The target was the divalent-cation tolerance protein CutA from the PVC group.

Target sequence: MGVERSDAASAPASDEALVVLVTAPDLAVADRLAADLVQRRIAACVNLVEGVTSVYRWEGQVQRAAEVLMVVKTVRARLRELEAFLGAEHPYEVPECVALAPAHVAGPYLGWLRDATRP

Starting nanobody, numbered sequentially along the chain: QVQLVETGGGLVQPGGSLRLSCTASGFTFSSYHMNWVRQAPGKGLEWLSGILRGSGSGYYADSVKGRFTISRDNAKNTLYLQMNSLQPDDTAVYFCARLARKPFRAVLDYWGQGTQVTVSS

A model of the two together, with the target as the first chain:
């Protein structure tokens, strides 16, 4: 067997799927942001999950807030634009934007996801 | 000094329309999401609508969706609420309110004095 340099571990593909966690203060805001993200094709889909309590330290105190969790499905190529959108439109100055790379995405769904996020 | 001044209220018959205006001063209007809230006689505050600072996209409470339209004109520092198909239970004082820019919280920090809308025969 010849030693061939395999670049199978090259940089992540721009069409790699990402799941991005974002929080919003309430459902009305979350719904508006989700609709805009999908309309701009920055996201293929956004799940809105109510019943979330956020516990965090701020200004020396542990705080609690009711929030809505947005589960954003997109691709790596759109991540920078997603971050810019949140900076411009999110009501928080420091909005949560935590991207996760899925271990696997079913082929037909991945195909749809890539198509839905094409500019 | 931050100021919000609502105008355009008045008496209107059921089924009628009104357009409210809110003129802003003392801050960079285009940098803030803006909101409309109302208070009916003997009732608490009811949030009606908000509008995004960048896109100008509006979002609405279910009670007014389809009948009310929020808009803004950043060149005139003015927020609008077009109210159609008004009914007697829309009778209230209507307030313009600014969404504060906080790191992790969404609060309405400045309010106008309000304008009275009365829907009656």
């Amino acid at each position: 067997m010849g030693v061939e340099r395999s670049d199978a571990a090259s940089a992540p593909a721009s069409d790699e799927a990402l799941v991005v966690l974002v929080t919003a203060p309430d459902l009305a805001v979350a719904d508006r942001l989700a609709a805009d993200l999908v309309q701009r094709r920055i996201a293929a889909c956004v799940n809105l999950v109510e019943g979330v309590t956020s516990v965090y330290r701020w200004e020396g105190q542990v705080q609690r807030a009711a929030e809505v969790l947005m589960v954003v499905k997109t691709v790596r190529a759109r991540l920078r634009e997603l971050e810019a959108f949140l900076g411009a439109e999110h009501p928080y100055e420091v909005p949560e934007c935590v991207a996760l790379a899925p271990a696997h995405v079913a082929g037909p769904y991945l195909g749809w996801l890539r198509d839905a996020t094409r500019p | 000094q931050v100021q919000l001044v609502e105008t355009g209220g008045g008496l209107v018959q059921p089924g009628g329309s009104l357009r409210l205006s809110c003129t802003a001063s003392g801050f960079t209007f285009s940098s803030y999401h803006m909101n409309w809230v109302r208070q009916a006689p003997g009732k608490g505050l009811e949030w009606l609508s908000g509008i995004l600072r960048g896109s100008g996209s509006g979002y609405y409470a279910d009670s007014v969706k389809g009948r009310f339209t929020i808009s803004r004109d950043n060149a005139k520092n003015t927020l609008y609420l077009q109210m159609n198909s008004l009914q007697p239970d829309d009778t209230a004082v209507y307030f313009c309110a600014r969404l504060a820019r906080k790191p992790f919280r969404a609060v309405l920090d400045y309010w106008g004095q309000g304008t009275q809308v009365t829907v009656s025969s």

All structures and binding outcomes here were predicted by computer, not measured.

The first round tried G54Y in the nanobody's CDR2, and it ranked far lower than the starting design, which remained the template for further edits. The glycine backbone had hydrogen-bonded to target E89. The tyrosine variant could not be placed reliably on CutA, so no contacts explained the drop.

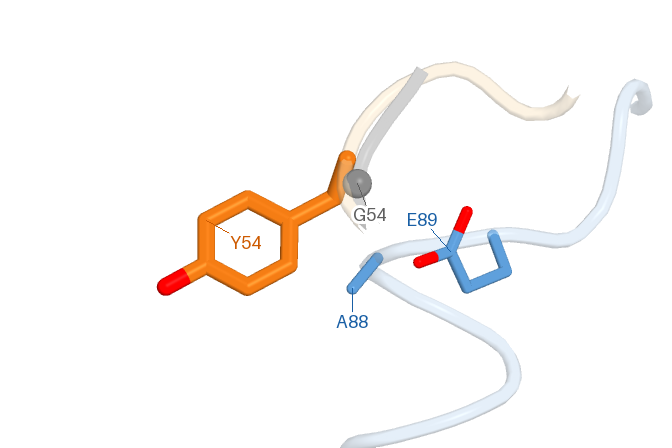
G54Y beside target A88 and E89, with the old side chain gray, the new one orange and target residues blue. These views use one predicted model apiece and draw its polar contacts as dashes; some don't hold up in repeat predictions, and the text doesn't count them.

F104V, in CDR3, was predicted to impair binding. The phenylalanine had rested against target Y56, W58 and V94, while the valine design had no dependable pose. Valine was probably too small to cover that largely aromatic patch.

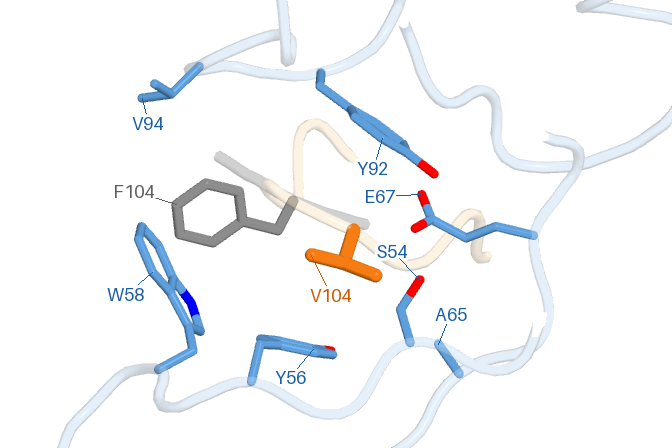
F104V among target residues including Y56, W58 and V94.

In round three, K102Q left the ranking about level and was not kept. Lysine and glutamine made the same backbone-to-backbone hydrogen bond with target E93, a contact that needs no particular side chain.

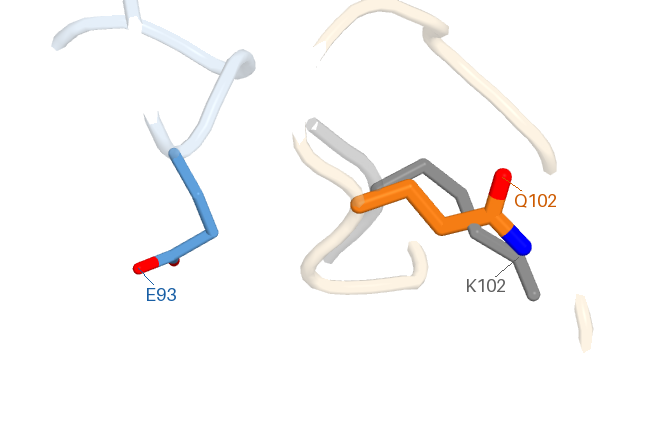
K102Q next to target E93.

K102E ranked higher and became the template. The backbone bond to target E93 persisted, and the neighboring binder residue P103 now packed against target V94. Since glutamine had changed little, removing the positive charge seemed insufficient, but the contacts did not show why glutamate should help beside another glutamate.

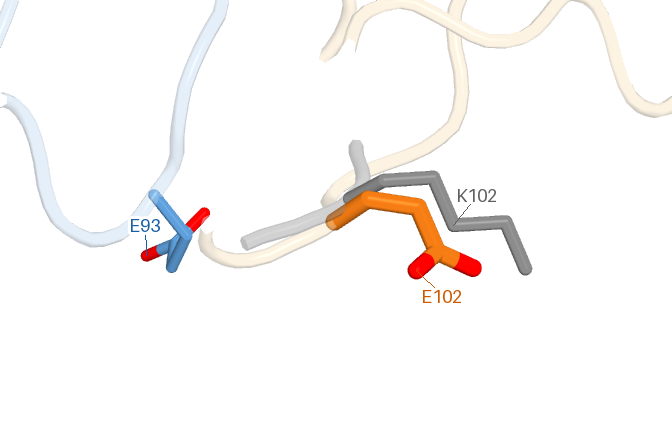
K102E next to target E93.

Round five, P103M, ranked lower. Like proline, methionine touched target W58 and V94 and made backbone bonds to E93 and V94. The contacts gave no explanation, though proline's ring may have held CDR3 in a shape suited to that pairing.

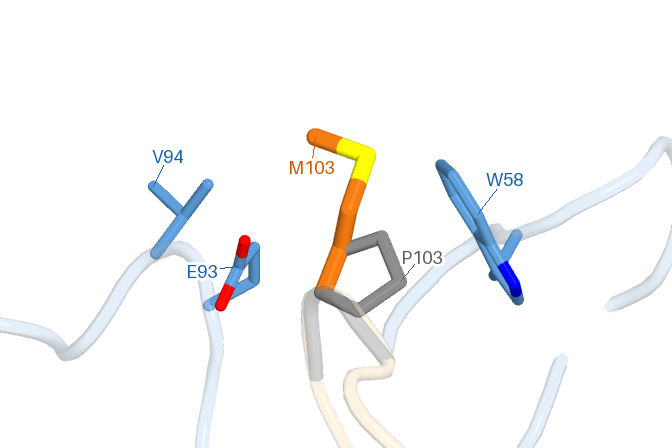
P103M with target W58, E93 and V94.

L52F made little difference to predicted binding, so the template stood. Leucine had lain against target R32 and E89, and phenylalanine also reached L33. Target E89 gained a hydrogen bond from binder S55 but lost one from the backbone of binder G54, perhaps an even trade.

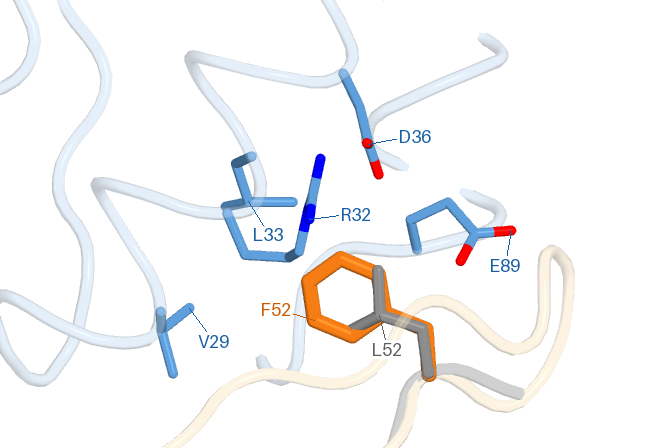
L52F near target V29, R32, L33, D36 and E89.

Round seven combined G54Y+E102Q+F104R and ranked lower. Y54 kept the backbone bond to target E89 and added packing there, but Q102 lost its bond to target E93. R104 formed salt bridges with target E67 and E96, hydrogen-bonded to T23 and touched Y56 and Y92, while giving up W58 and V94. The new polar contacts may not have repaid the lost hydrophobic ones, although no single edit could be blamed.

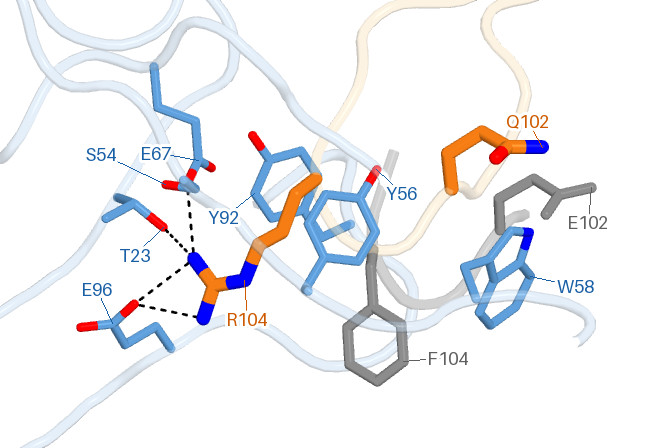
E102Q+F104R with target residues including Y56, W58, E67 and E96.

Predicted binding was impaired by G58E. Glycine had only grazed target R32, and glutamate found no lasting partner. Meanwhile, binder H33 lost its contacts with target E89 and P91, suggesting that a side chain here disturbed how the nanobody sat.

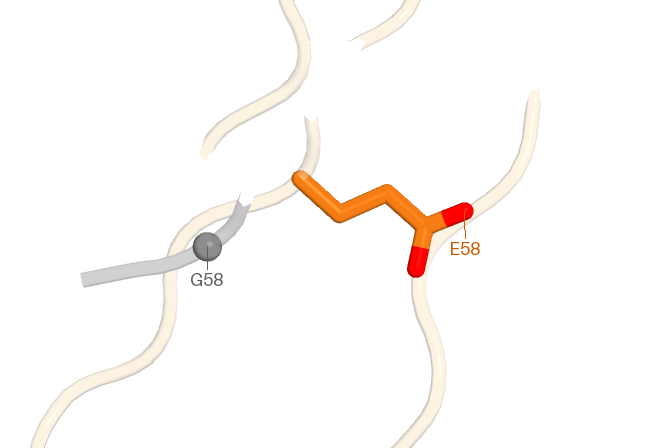
G58E, with no target residue close enough to draw.

In round nine, H33S+G54N+S55K ranked far lower. Histidine had bonded to the backbone of target E89 and packed against E89 and P91, whereas serine scarcely reached them. N54 added a bond to the backbone of target A88, but K55 brought a positive charge near target R40. Binder E102 and P103 also lost their backbone bonds to the target. Any of the three edits could have contributed.

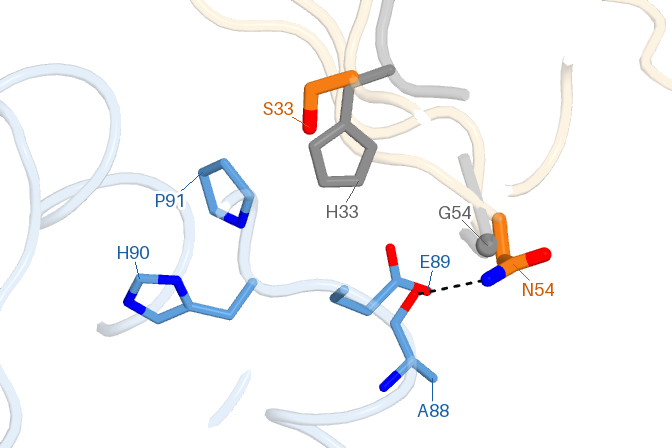
H33S+G54N beside target A88, E89, H90 and P91.

G54L was predicted to improve binding and joined K102E in the template. Leucine kept the backbone bond to target E89 without adding packing of its own. Binder R53 and S55 each gained a hydrogen bond to that glutamate, although binder H33 stopped packing against it. The benefit may therefore have come from a small adjustment of CDR2.

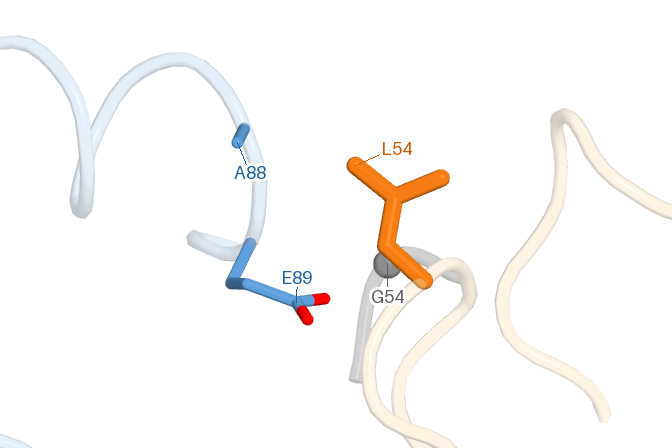
G54L beside target A88 and E89.

Round eleven, L52F+L54Y+R101K, ranked higher, and all three edits were carried forward. F52 touched target R32, L33 and E89, as leucine had in the latest template. Y54 added packing against target A88 and E89. K101 stayed against target E93 without arginine's salt bridge, while binder R53 formed a bridge to that residue and released the backbone of target H90. The credit could not be divided among the edits. Still, tyrosine at 54 had ranked far lower in round one, so its effect apparently depended on the surrounding sequence.

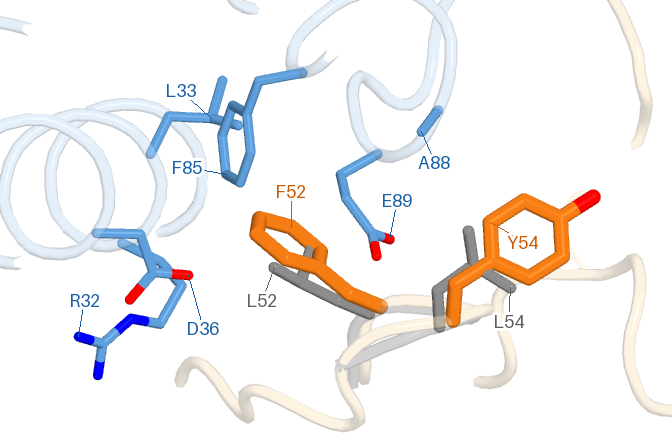
L52F+L54Y with target R32, L33, D36, F85, A88 and E89.

With H33Y, in CDR1, the design ranked far lower. Tyrosine lay against target H90 and P91 but lost both of histidine's contacts with E89, the packing and the hydrogen bond to its backbone. The longer side chain probably could not put its donor in the same place.

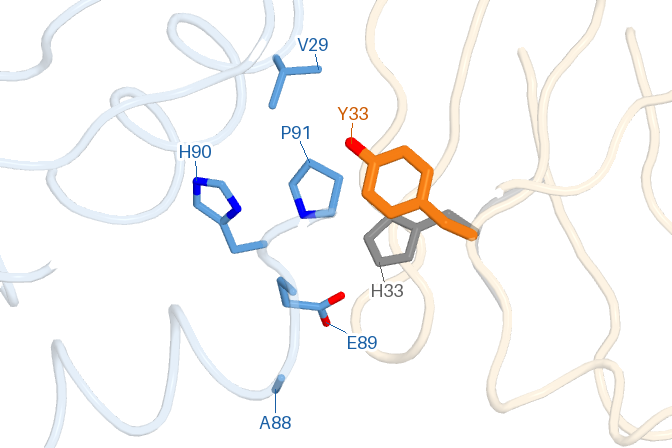
H33Y near target V29, A88, E89, H90 and P91.

Round thirteen tried P103M on the newer template, where it was predicted to impair binding. Methionine preserved the packing with target W58 and V94 but lost the backbone bond to E93, and binder R53 lost its salt bridge. This again suggested that proline mattered for loop shape.

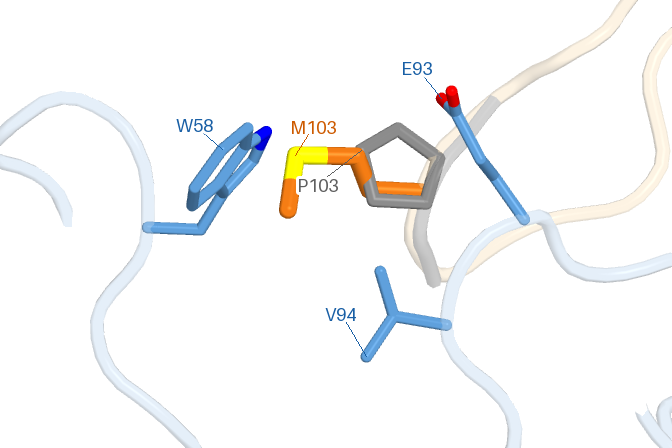
P103M beside target W58, E93 and V94.

G58F ranked far lower than the template. Where glycine had just brushed target R32, phenylalanine yielded no trustworthy model of the complex. Together with G58E, this hinted that the position needed glycine's small size or backbone freedom.

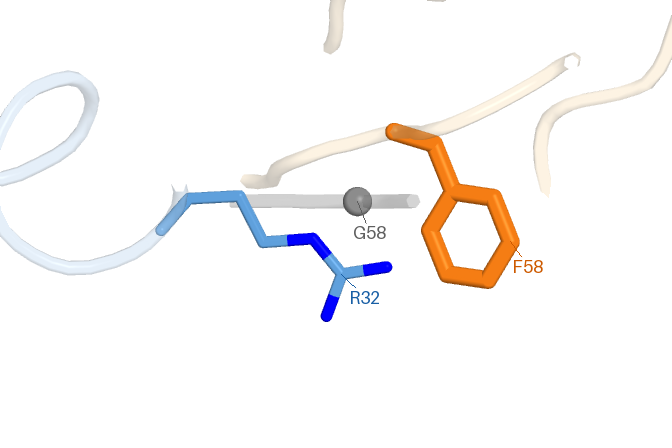
G58F near target R32.

In round fifteen, Y54L+S57T+L99V was predicted to impair binding severely. L54 kept its backbone bond but lost tyrosine's packing against target A88 and E89. T57 still touched target R32 but lacked serine's hydrogen bond to D36, and the shorter V99 no longer reached target P91. Each edit removed a contact, so the losses may have added up.

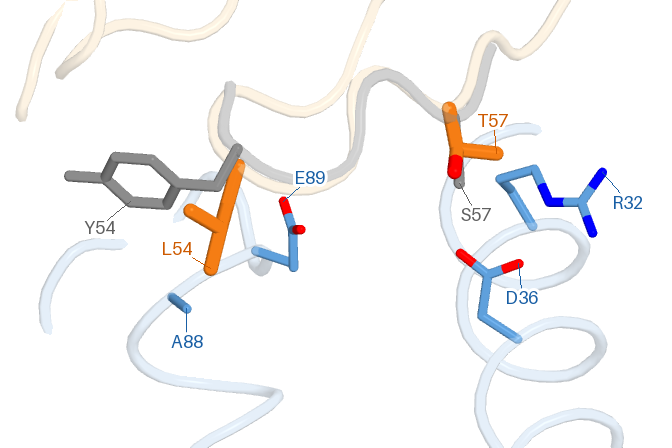
Y54L+S57T with target R32, D36, A88 and E89.

Y54A+K101R+P103M ranked lower. A54 retained only the backbone bond to target E89. R101 regained its salt bridge with target E93, but that glutamate lost its bridge with binder R53 and its backbone bond with binder position 103. Binder L99 also came away from target P91. P103M was a plausible contributor, having twice ranked lower alone, but this round did not isolate it.

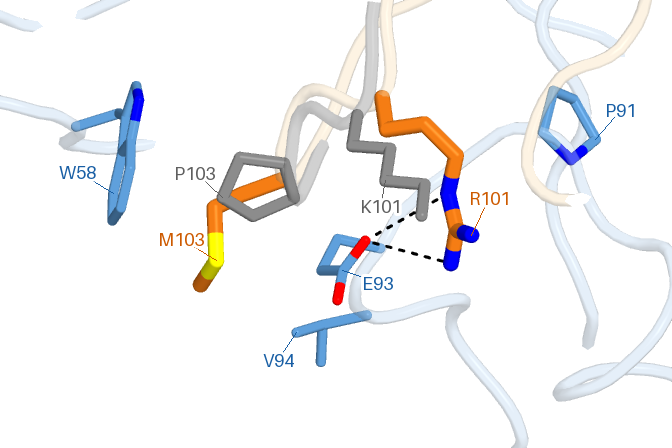
K101R+P103M near target W58, P91, E93 and V94.

The best design was the template from round eleven. It differed from the start by L52F+G54Y+R101K+K102E, ranked far higher, and had a confidently predicted interface.

Its sequence: QVQLVETGGGLVQPGGSLRLSCTASGFTFSSYHMNWVRQAPGKGLEWLSGIFRYSGSGYYADSVKGRFTISRDNAKNTLYLQMNSLQPDDTAVYFCARLAKEPFRAVLDYWGQGTQVTVSS

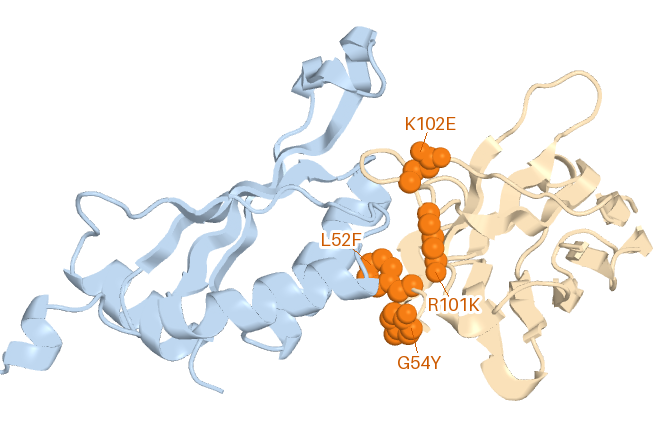
The whole final complex, with the target pale blue, the binder pale orange and side chains that differ from the start as orange spheres.

Overall, the predictions favored a binder that surrounded target E89 with hydrogen bonds, using histidine at binder position 33, the backbone of 53 to 55, and serine at 55. Binder R53 bonded to the nearby target backbone and paired with target E93. Position 54 suited leucine or, in the later sequence context, tyrosine, while 52 accepted leucine or phenylalanine. Binder W47, S57 and Y59 covered the target's helical stretch from A28 to D36, and binder L99 reached target P91.

In CDR3, the predictions favored backbone pairing with target E93 and V94, with glutamate at 102 and proline at 103, followed by phenylalanine at 104 against target Y56, W58 and V94. They argued against replacing binder H33 or G58, putting methionine at 103, or shrinking 104 to valine. Combinations containing S55K, S57T, L99V or F104R also ranked lower, though those edits were never tested alone.